Side-chain preferences of a minibinder against an oyster C-type lectin

A phenylalanine on a surface loop is the landmark of this site on C-type lectin mannose-binding isoform-like isoform X1, from Magallana angulata. Both contacting helices of a 64-residue minibinder meet its ring. All structures and binding outcomes here are computed predictions, with no affinity measurements behind them.

The target, possibly one domain of the full protein, is: MAKHVPVPKVCPKGWKSRKGSCYQVFSEKVNWFQAQMNCRKHDSTLVQIEDELENQWLKKQYPDIKMATWIDAVDLGKEGQWMWFSSGKTAAYLPWFSGEPNNHNSIEHCAVIFNNGNEKWNDTKCHYSFYFMCEKKNILVYNL

The starting binder is: MSRFVRELKEVRQVVDAFEIVIRAIRSGKYTAEEAKELFYKYAAPRHAKYLRRAVDMYIELEGQ

This is the structural model for those sequences.
């Protein structure tokens, strides 16, 4: 059996590294679907923010972002059941802003984050145009 | 069998399936309806519900 241990690749230039993932915010305002496709061009996906420590770390990396920013969370399969689109896993960490998500109109199926002093998230209409954050996960190489 | 159908049969990740469908539509070789029908037929139905909605919404937005 092979005995080498995979090691993470160095992140692309300008991307921030944390625990085997690389992150980058893009200041292009696009709808959620184009945002995901733009991340795919970088061999990445929209970011999956799985716990408070990850959320806080990201806020420290991007202190000047004042625009809503797309993440990978959607409830397109069943209203109110939020999941990470790219993996299909249930999104367990969901620090919604007070009163969010709301069921008004049942047309807000995509999530954004803000970095404006609170780490809360909002659901919103997937066709709105916002910045987006990509994540490359589990970037591993075998032995250098 | 077309490259698109082979890719649909082999895909394991939802985001990869989404990308494959969108690329097929953008190539001009498939109408949106043809791509959806082939996706429904050949990509795992276990994940089809929210992926179907994502494809439908993308097509609607591109038609505006």

The landmark is target F85, which lies near L76 and M83, while a target helix presents F33, M37 and R40. Binder helix 2 runs along that helix, and binder helix 4 reaches from F85 to target H127. Each round modifies the best design so far and is judged against it.

Round 1 makes A35V in binder helix 3, where the alanine has no lasting contact with the target. Per the model, A35V probably boosts affinity, and it is carried forward. The valine also stays clear of the target, so contacts do not explain the gain.

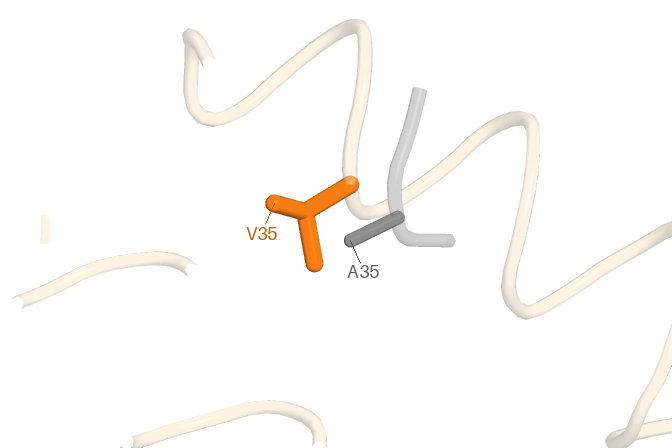
A35V, with no target residue near enough to draw; close-ups show the old side chain in gray, the new in orange and target residues in blue. Each close-up shows one of several predicted models, with close polar atoms joined by dashes; some don't hold up in repeat predictions, and the text doesn't count them.

Round 2 tries Y58H in helix 4, where the tyrosine rests against target F33. For this binder, the substitution is predicted to hinder binding and is dropped. Histidine still meets F33, but its smaller, more polar ring is probably a poorer partner for a hydrophobic surface.

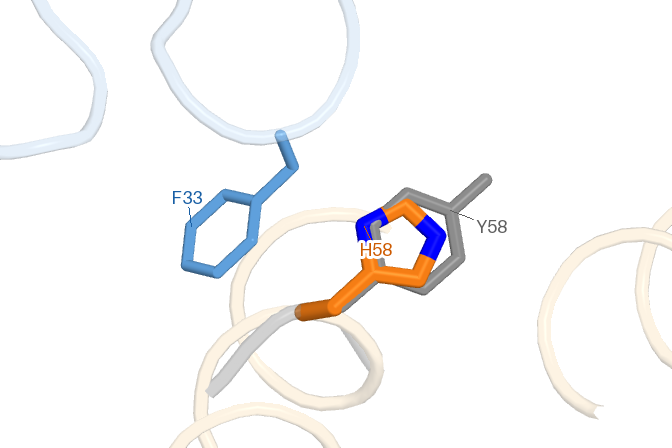
Y58H beside target F33.

In round 3, V14N replaces a helix 2 valine that leans on target F85. It may render the binder less potent in the model and is not kept. Asparagine forms a hydrogen bond to the F85 backbone, while binder Y50 loses target G88. The new bond apparently fails to repay the loss of apolar packing.

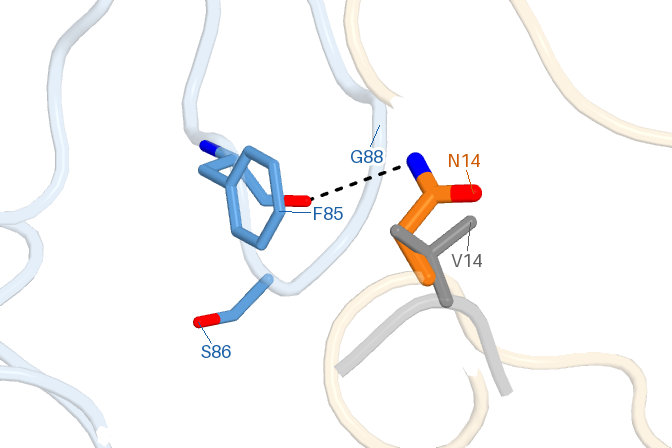
V14N with target F85, S86 and G88.

Round 4 introduces E19D, shortening a helix 2 glutamate that touches target M37 and forms a salt bridge with R40. The model suggests lower affinity, so glutamate stays. Aspartate keeps the bridge but loses M37; binder V14 also leaves target F85, and binder V15 leaves target Q36 and T45. The shorter side chain may reach R40 only by shifting the helix.

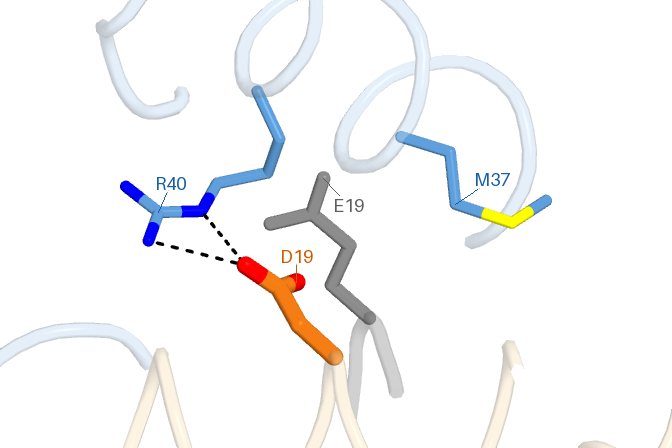
E19D with target M37 and R40.

Round 5 tests A54H, at a helix 4 alanine lying against target F85. This is predicted to hinder binding severely and is discarded. Histidine touches target L76 as well as F85, but binder V14, Y50 and R53 lose their links to target F85, L76 and H109, respectively. A rigid, polar ring probably fits this hydrophobic space badly and displaces its neighbours.

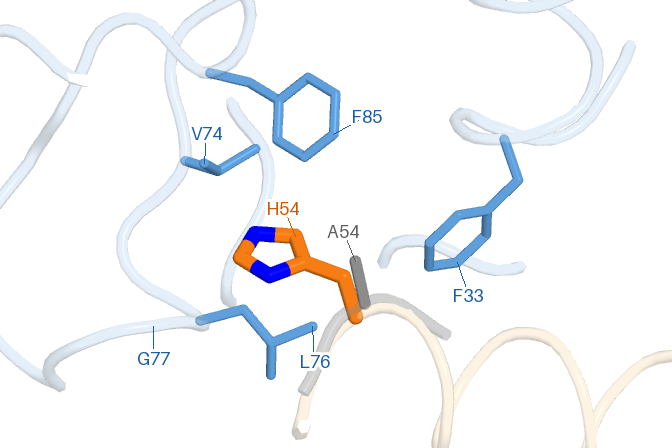
A54H among target F33, L76 and F85.

Round 6 combines F18E+E19Y in helix 2. Binder F18 lies between target F33 and F85, and binder E19 engages target M37 and R40. The pair may leave the binder far less potent, by prediction, and is rejected. No reliable bound arrangement emerges. Burying a charge between aromatic rings is a plausible cause, although the two substitutions cannot be separated.

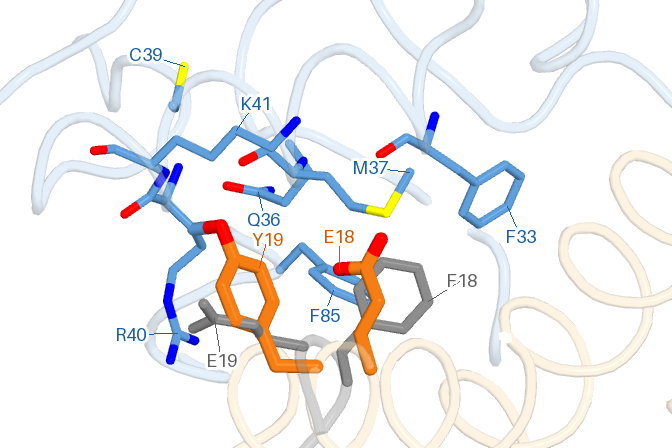
F18E+E19Y near target F33, M37, R40 and F85.

Round 7 makes E19W+R26Y+Y50H+E62Q. Besides the E19 contacts, this involves hydrogen bonds from binder R26 and E62 to target Q34 and N31. Binder Y50 covers target L76, M83, F85 and G88 and bonds to the F85 backbone. Modelled affinity falls sharply, and the set is dropped. Tryptophan touches M37 and R40 without a salt bridge, Y26 and Q62 disengage, and H50 moves off F85 to target G77 and M83. Binder V14 and V15 gain backbone bonds to target S86, which seemingly cannot offset the combined losses.

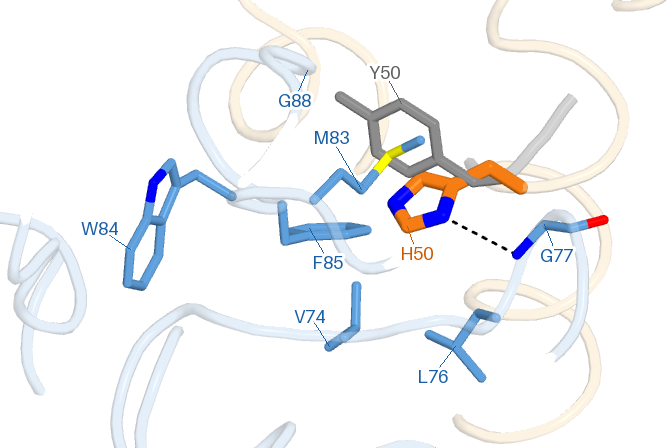
Y50H with target L76, G77, M83 and F85.

Round 8 applies D16K+Y50L+R53I+Y58L. Binder D16 forms a salt bridge with target R40, and binder R53 rests on target L76, with hydrogen bonds to its backbone and to H109. Binder Y50 and Y58 face target F85 and F33. The combination is predicted to hinder binding greatly and is set aside. Lysine only grazes the like-charged R40, while the aliphatic replacements keep hydrophobic contacts but lose the hydrogen bonds. Those lost polar interactions may together account for the decline.

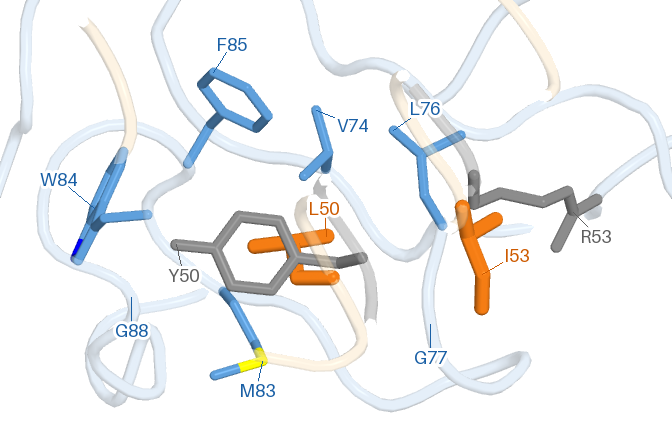
Y50L+R53I with target L76, G77, M83 and F85.

Round 9 pairs I22K+L61I. Binder I22 touches target M37, and binder L61 touches target F33 and H127. The pair may make the binder more potent, as modelled, and both are carried forward. Lysine retains M37 and takes over from binder R26 in bonding to target Q34; isoleucine keeps the leucine's partners. Binder F18 gains target W32, and binder Y58 gains M37, so closer seating on the target helix may be the benefit. The salt bridge from binder E19 to target R40 disappears, suggesting it is dispensable.

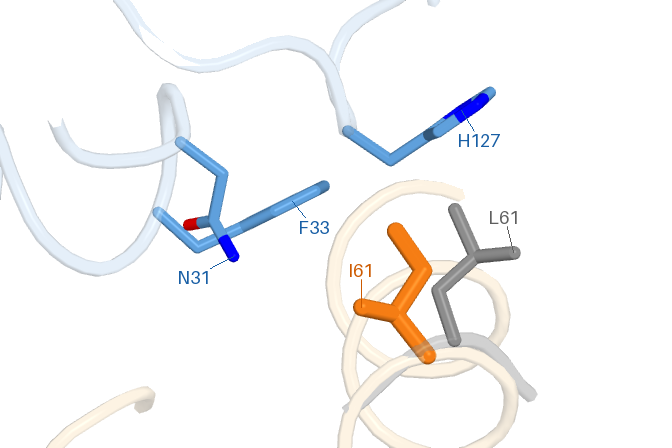
L61I with target N31, F33 and H127.

Round 10 makes Q13Y+I25L+Y50R+L51E. Binder Q13, in a loop, skims target R40, and binder I25 is away from the interface. Binder Y50 and L51 both meet target F85, with Y50 also reaching M83 and G88. Per the model, affinity probably rises, and all four are kept. Y13 now lies against R40, where an aromatic ring suits the flat, charged group. R50 keeps the F85 backbone bond and touches L76 and F85, E51 still meets F85, and L25 remains apart. No single substitution can be credited.

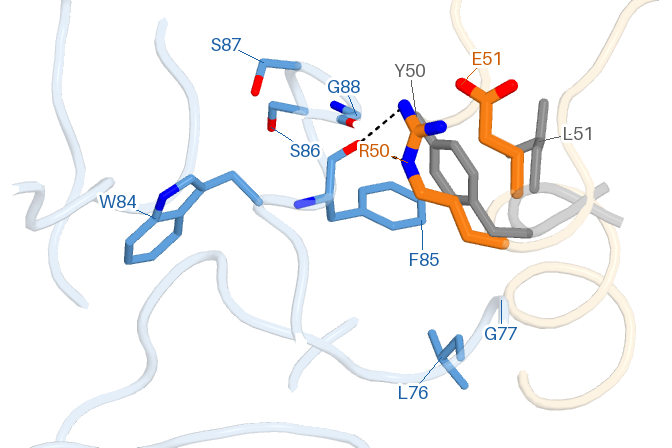
Y50R+L51E with target L76, F85 and G88.

In round 11, E51I replaces the binder glutamate beside target F85. For this binder, it is expected to hinder binding and is not retained. Isoleucine also touches F85, and binder R50 gains target G88, so the contacts offer no clear explanation.

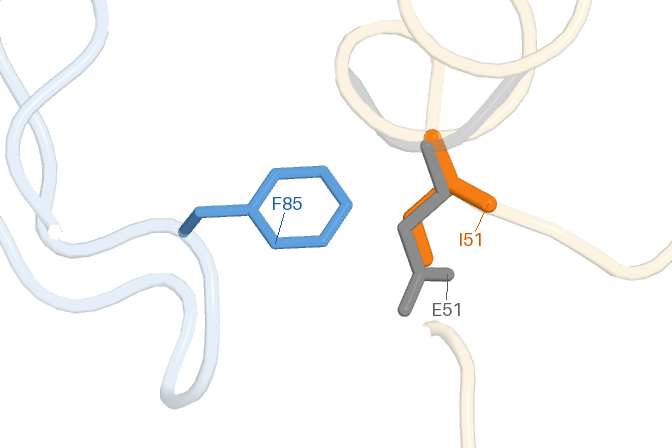
E51I beside target F85.

Round 12 tries E51Y at the same F85-facing binder position. The predicted result is a less potent binder, so glutamate remains. Tyrosine keeps the contact, and binder R50 gains target M83. Since both less polar replacements fare worse, this position may be partly exposed to water and better served by a charge.

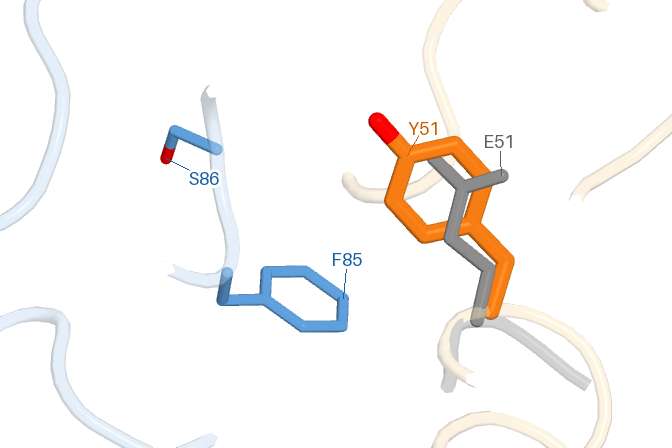
E51Y with target F85 and S86.

Round 13 combines Y13I+A54M, changing binder residues that touch target R40 and F85, respectively. The model indicates essentially unaltered affinity, and neither is adopted. Isoleucine keeps R40, while methionine extends to target W32, F33 and L76. Binder R53 gains a salt bridge with target E108, but binder M57 loses L76. Position 54 thus appears to admit a flexible, apolar chain more readily than histidine, although the paired effects could cancel.

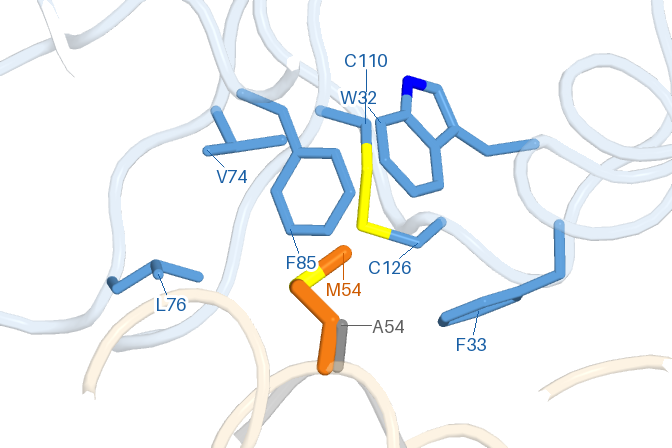
A54M among target W32, F33, L76 and F85.

Round 14 applies Y13S+F18Y+E51R+R53Q. Binder F18 sits among target W32, F33, M37 and F85, while binder Y13, E51 and R53 meet target R40, F85 and L76, respectively. The set is predicted to impair binding heavily and is discarded. The variant cannot be placed on the target with confidence. A buried hydroxyl at position 18 could be costly, but so could the reversed charge at 51 or the other changes.

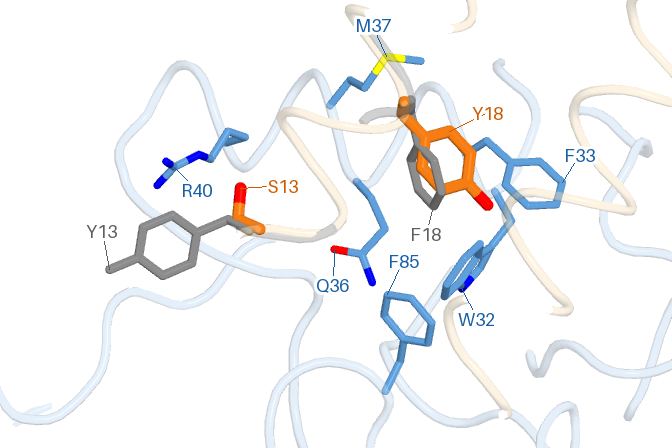
Y13S+F18Y, laid onto the earlier design's pose, with target F33, M37, R40 and F85.

Round 15 makes F18Y+E19N+R50A+A54R. Binder F18, R50 and A54 all contact target F85, R50 also bonds to its backbone, and binder E19 touches target M37. The computed outcome is a far less potent binder, which is dropped. Again no dependable bound structure results. Removing the backbone bond while pushing a hydroxyl and a charge into the hydrophobic centre probably overwhelms the interface, though the individual costs are unknown.

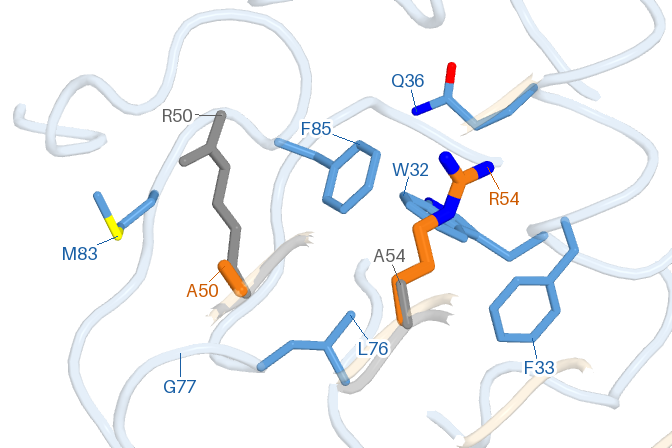
R50A+A54R, laid onto the earlier design's pose, with target F33, L76 and F85.

Round 16 tests K22A+L25I. Binder K22 donates a hydrogen bond to target Q34, while binder L25 has no persistent target partner. Modelled affinity is about the same, and the best design so far stands. Neither new residue holds a contact, although binder F18 gains target Q36. The Q34 bond seems to contribute little, perhaps because water can replace it.

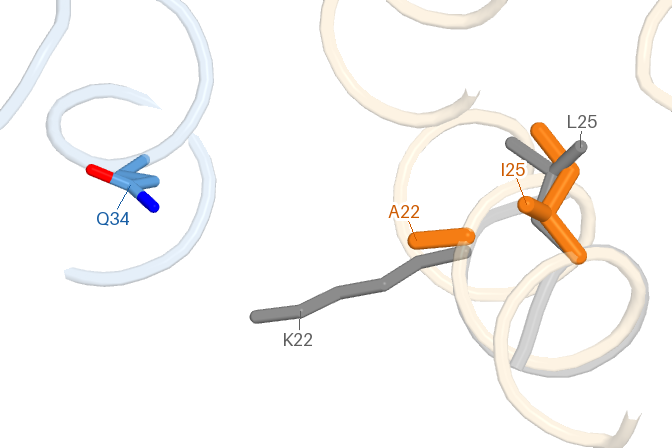
K22A+L25I near target Q34.

Round 17 makes R50Y, reverting the binder arginine that touches target L76 and F85 and bonds to the F85 backbone. For this binder, it is predicted to be roughly binding-neutral, so arginine stays. Tyrosine preserves those interactions and adds target M83 and G88, while binder E51 loses F85. Either long hydrogen-bond donor seems adequate, making Y50R an unlikely source of the round 10 gain.

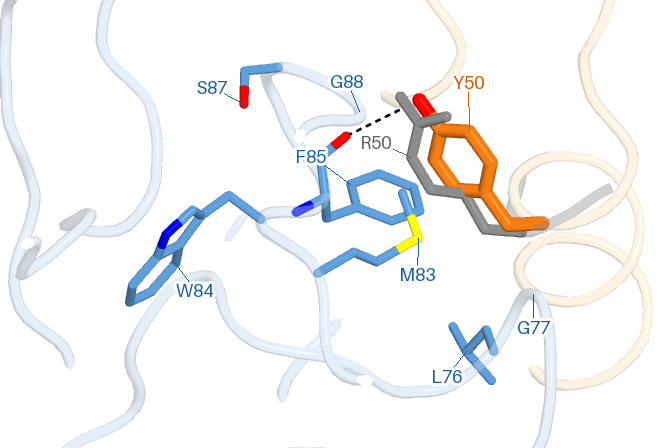
R50Y with target L76, M83, F85 and G88.

Round 18 combines V14A+D16E+K49E+M57Q. Binder V14 touches target F85, binder D16 pairs with target R40, and binder K49 meets target G77. Binder M57 spans target F33, L76, H109 and C126. The set may render the binder less potent, according to the model, and is not kept. The first three replacements retain their partners, but glutamine keeps only F33, and binder Y13 loses R40. Reduced hydrophobic coverage at 57 is a plausible contributor that this round does not isolate.

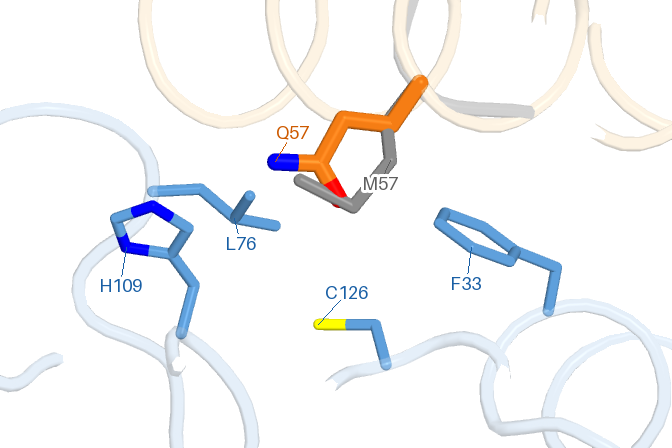
M57Q with target F33, L76, H109 and C126.

The overall best is the round 10 design, carrying Q13Y+I22K+I25L+A35V+Y50R+L51E+L61I. It has a confidently modelled interface and is predicted to bind far better than the starting binder.

Its sequence is: MSRFVRELKEVRYVVDAFEIVKRALRSGKYTAEEVKELFYKYAAPRHAKRERRAVDMYIEIEGQ

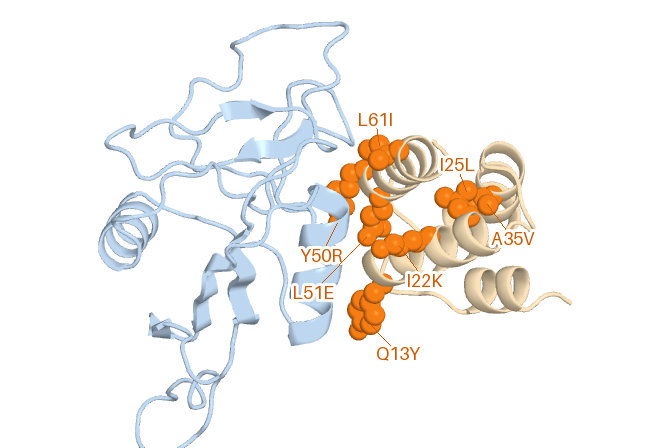
The final complex, with the target in pale blue, the binder in pale orange and side chains that differ from the start as orange spheres.

Against this target, the predictions favor a hydrophobic centre built around target F85 and F33. On the binder, this means valine at 14, phenylalanine at 18, tyrosine at 58 and alanine at 54, where methionine may also fit. Binder M57 and I61 extend the apolar surface toward target C126 and H127. The cases for F18 and M57 rest on their contacts and on combined substitutions, so they are less certain than those for V14, A54 and Y58.

Around that centre, the predictions favor arginine or tyrosine at binder position 50, able to cover target F85 and bond to its backbone, and glutamate over isoleucine or tyrosine at 51. Target R40 is met by an acid at binder position 16 and by tyrosine, or perhaps isoleucine, at 13. Glutamate is preferred to aspartate at binder position 19, where it reaches target M37, while the bond to target Q34 appears optional. The changes to avoid are those that place polar or charged groups in the centre, at binder positions 14, 54 and 58 and probably 18 and 57, even when they add a contact or a hydrogen bond.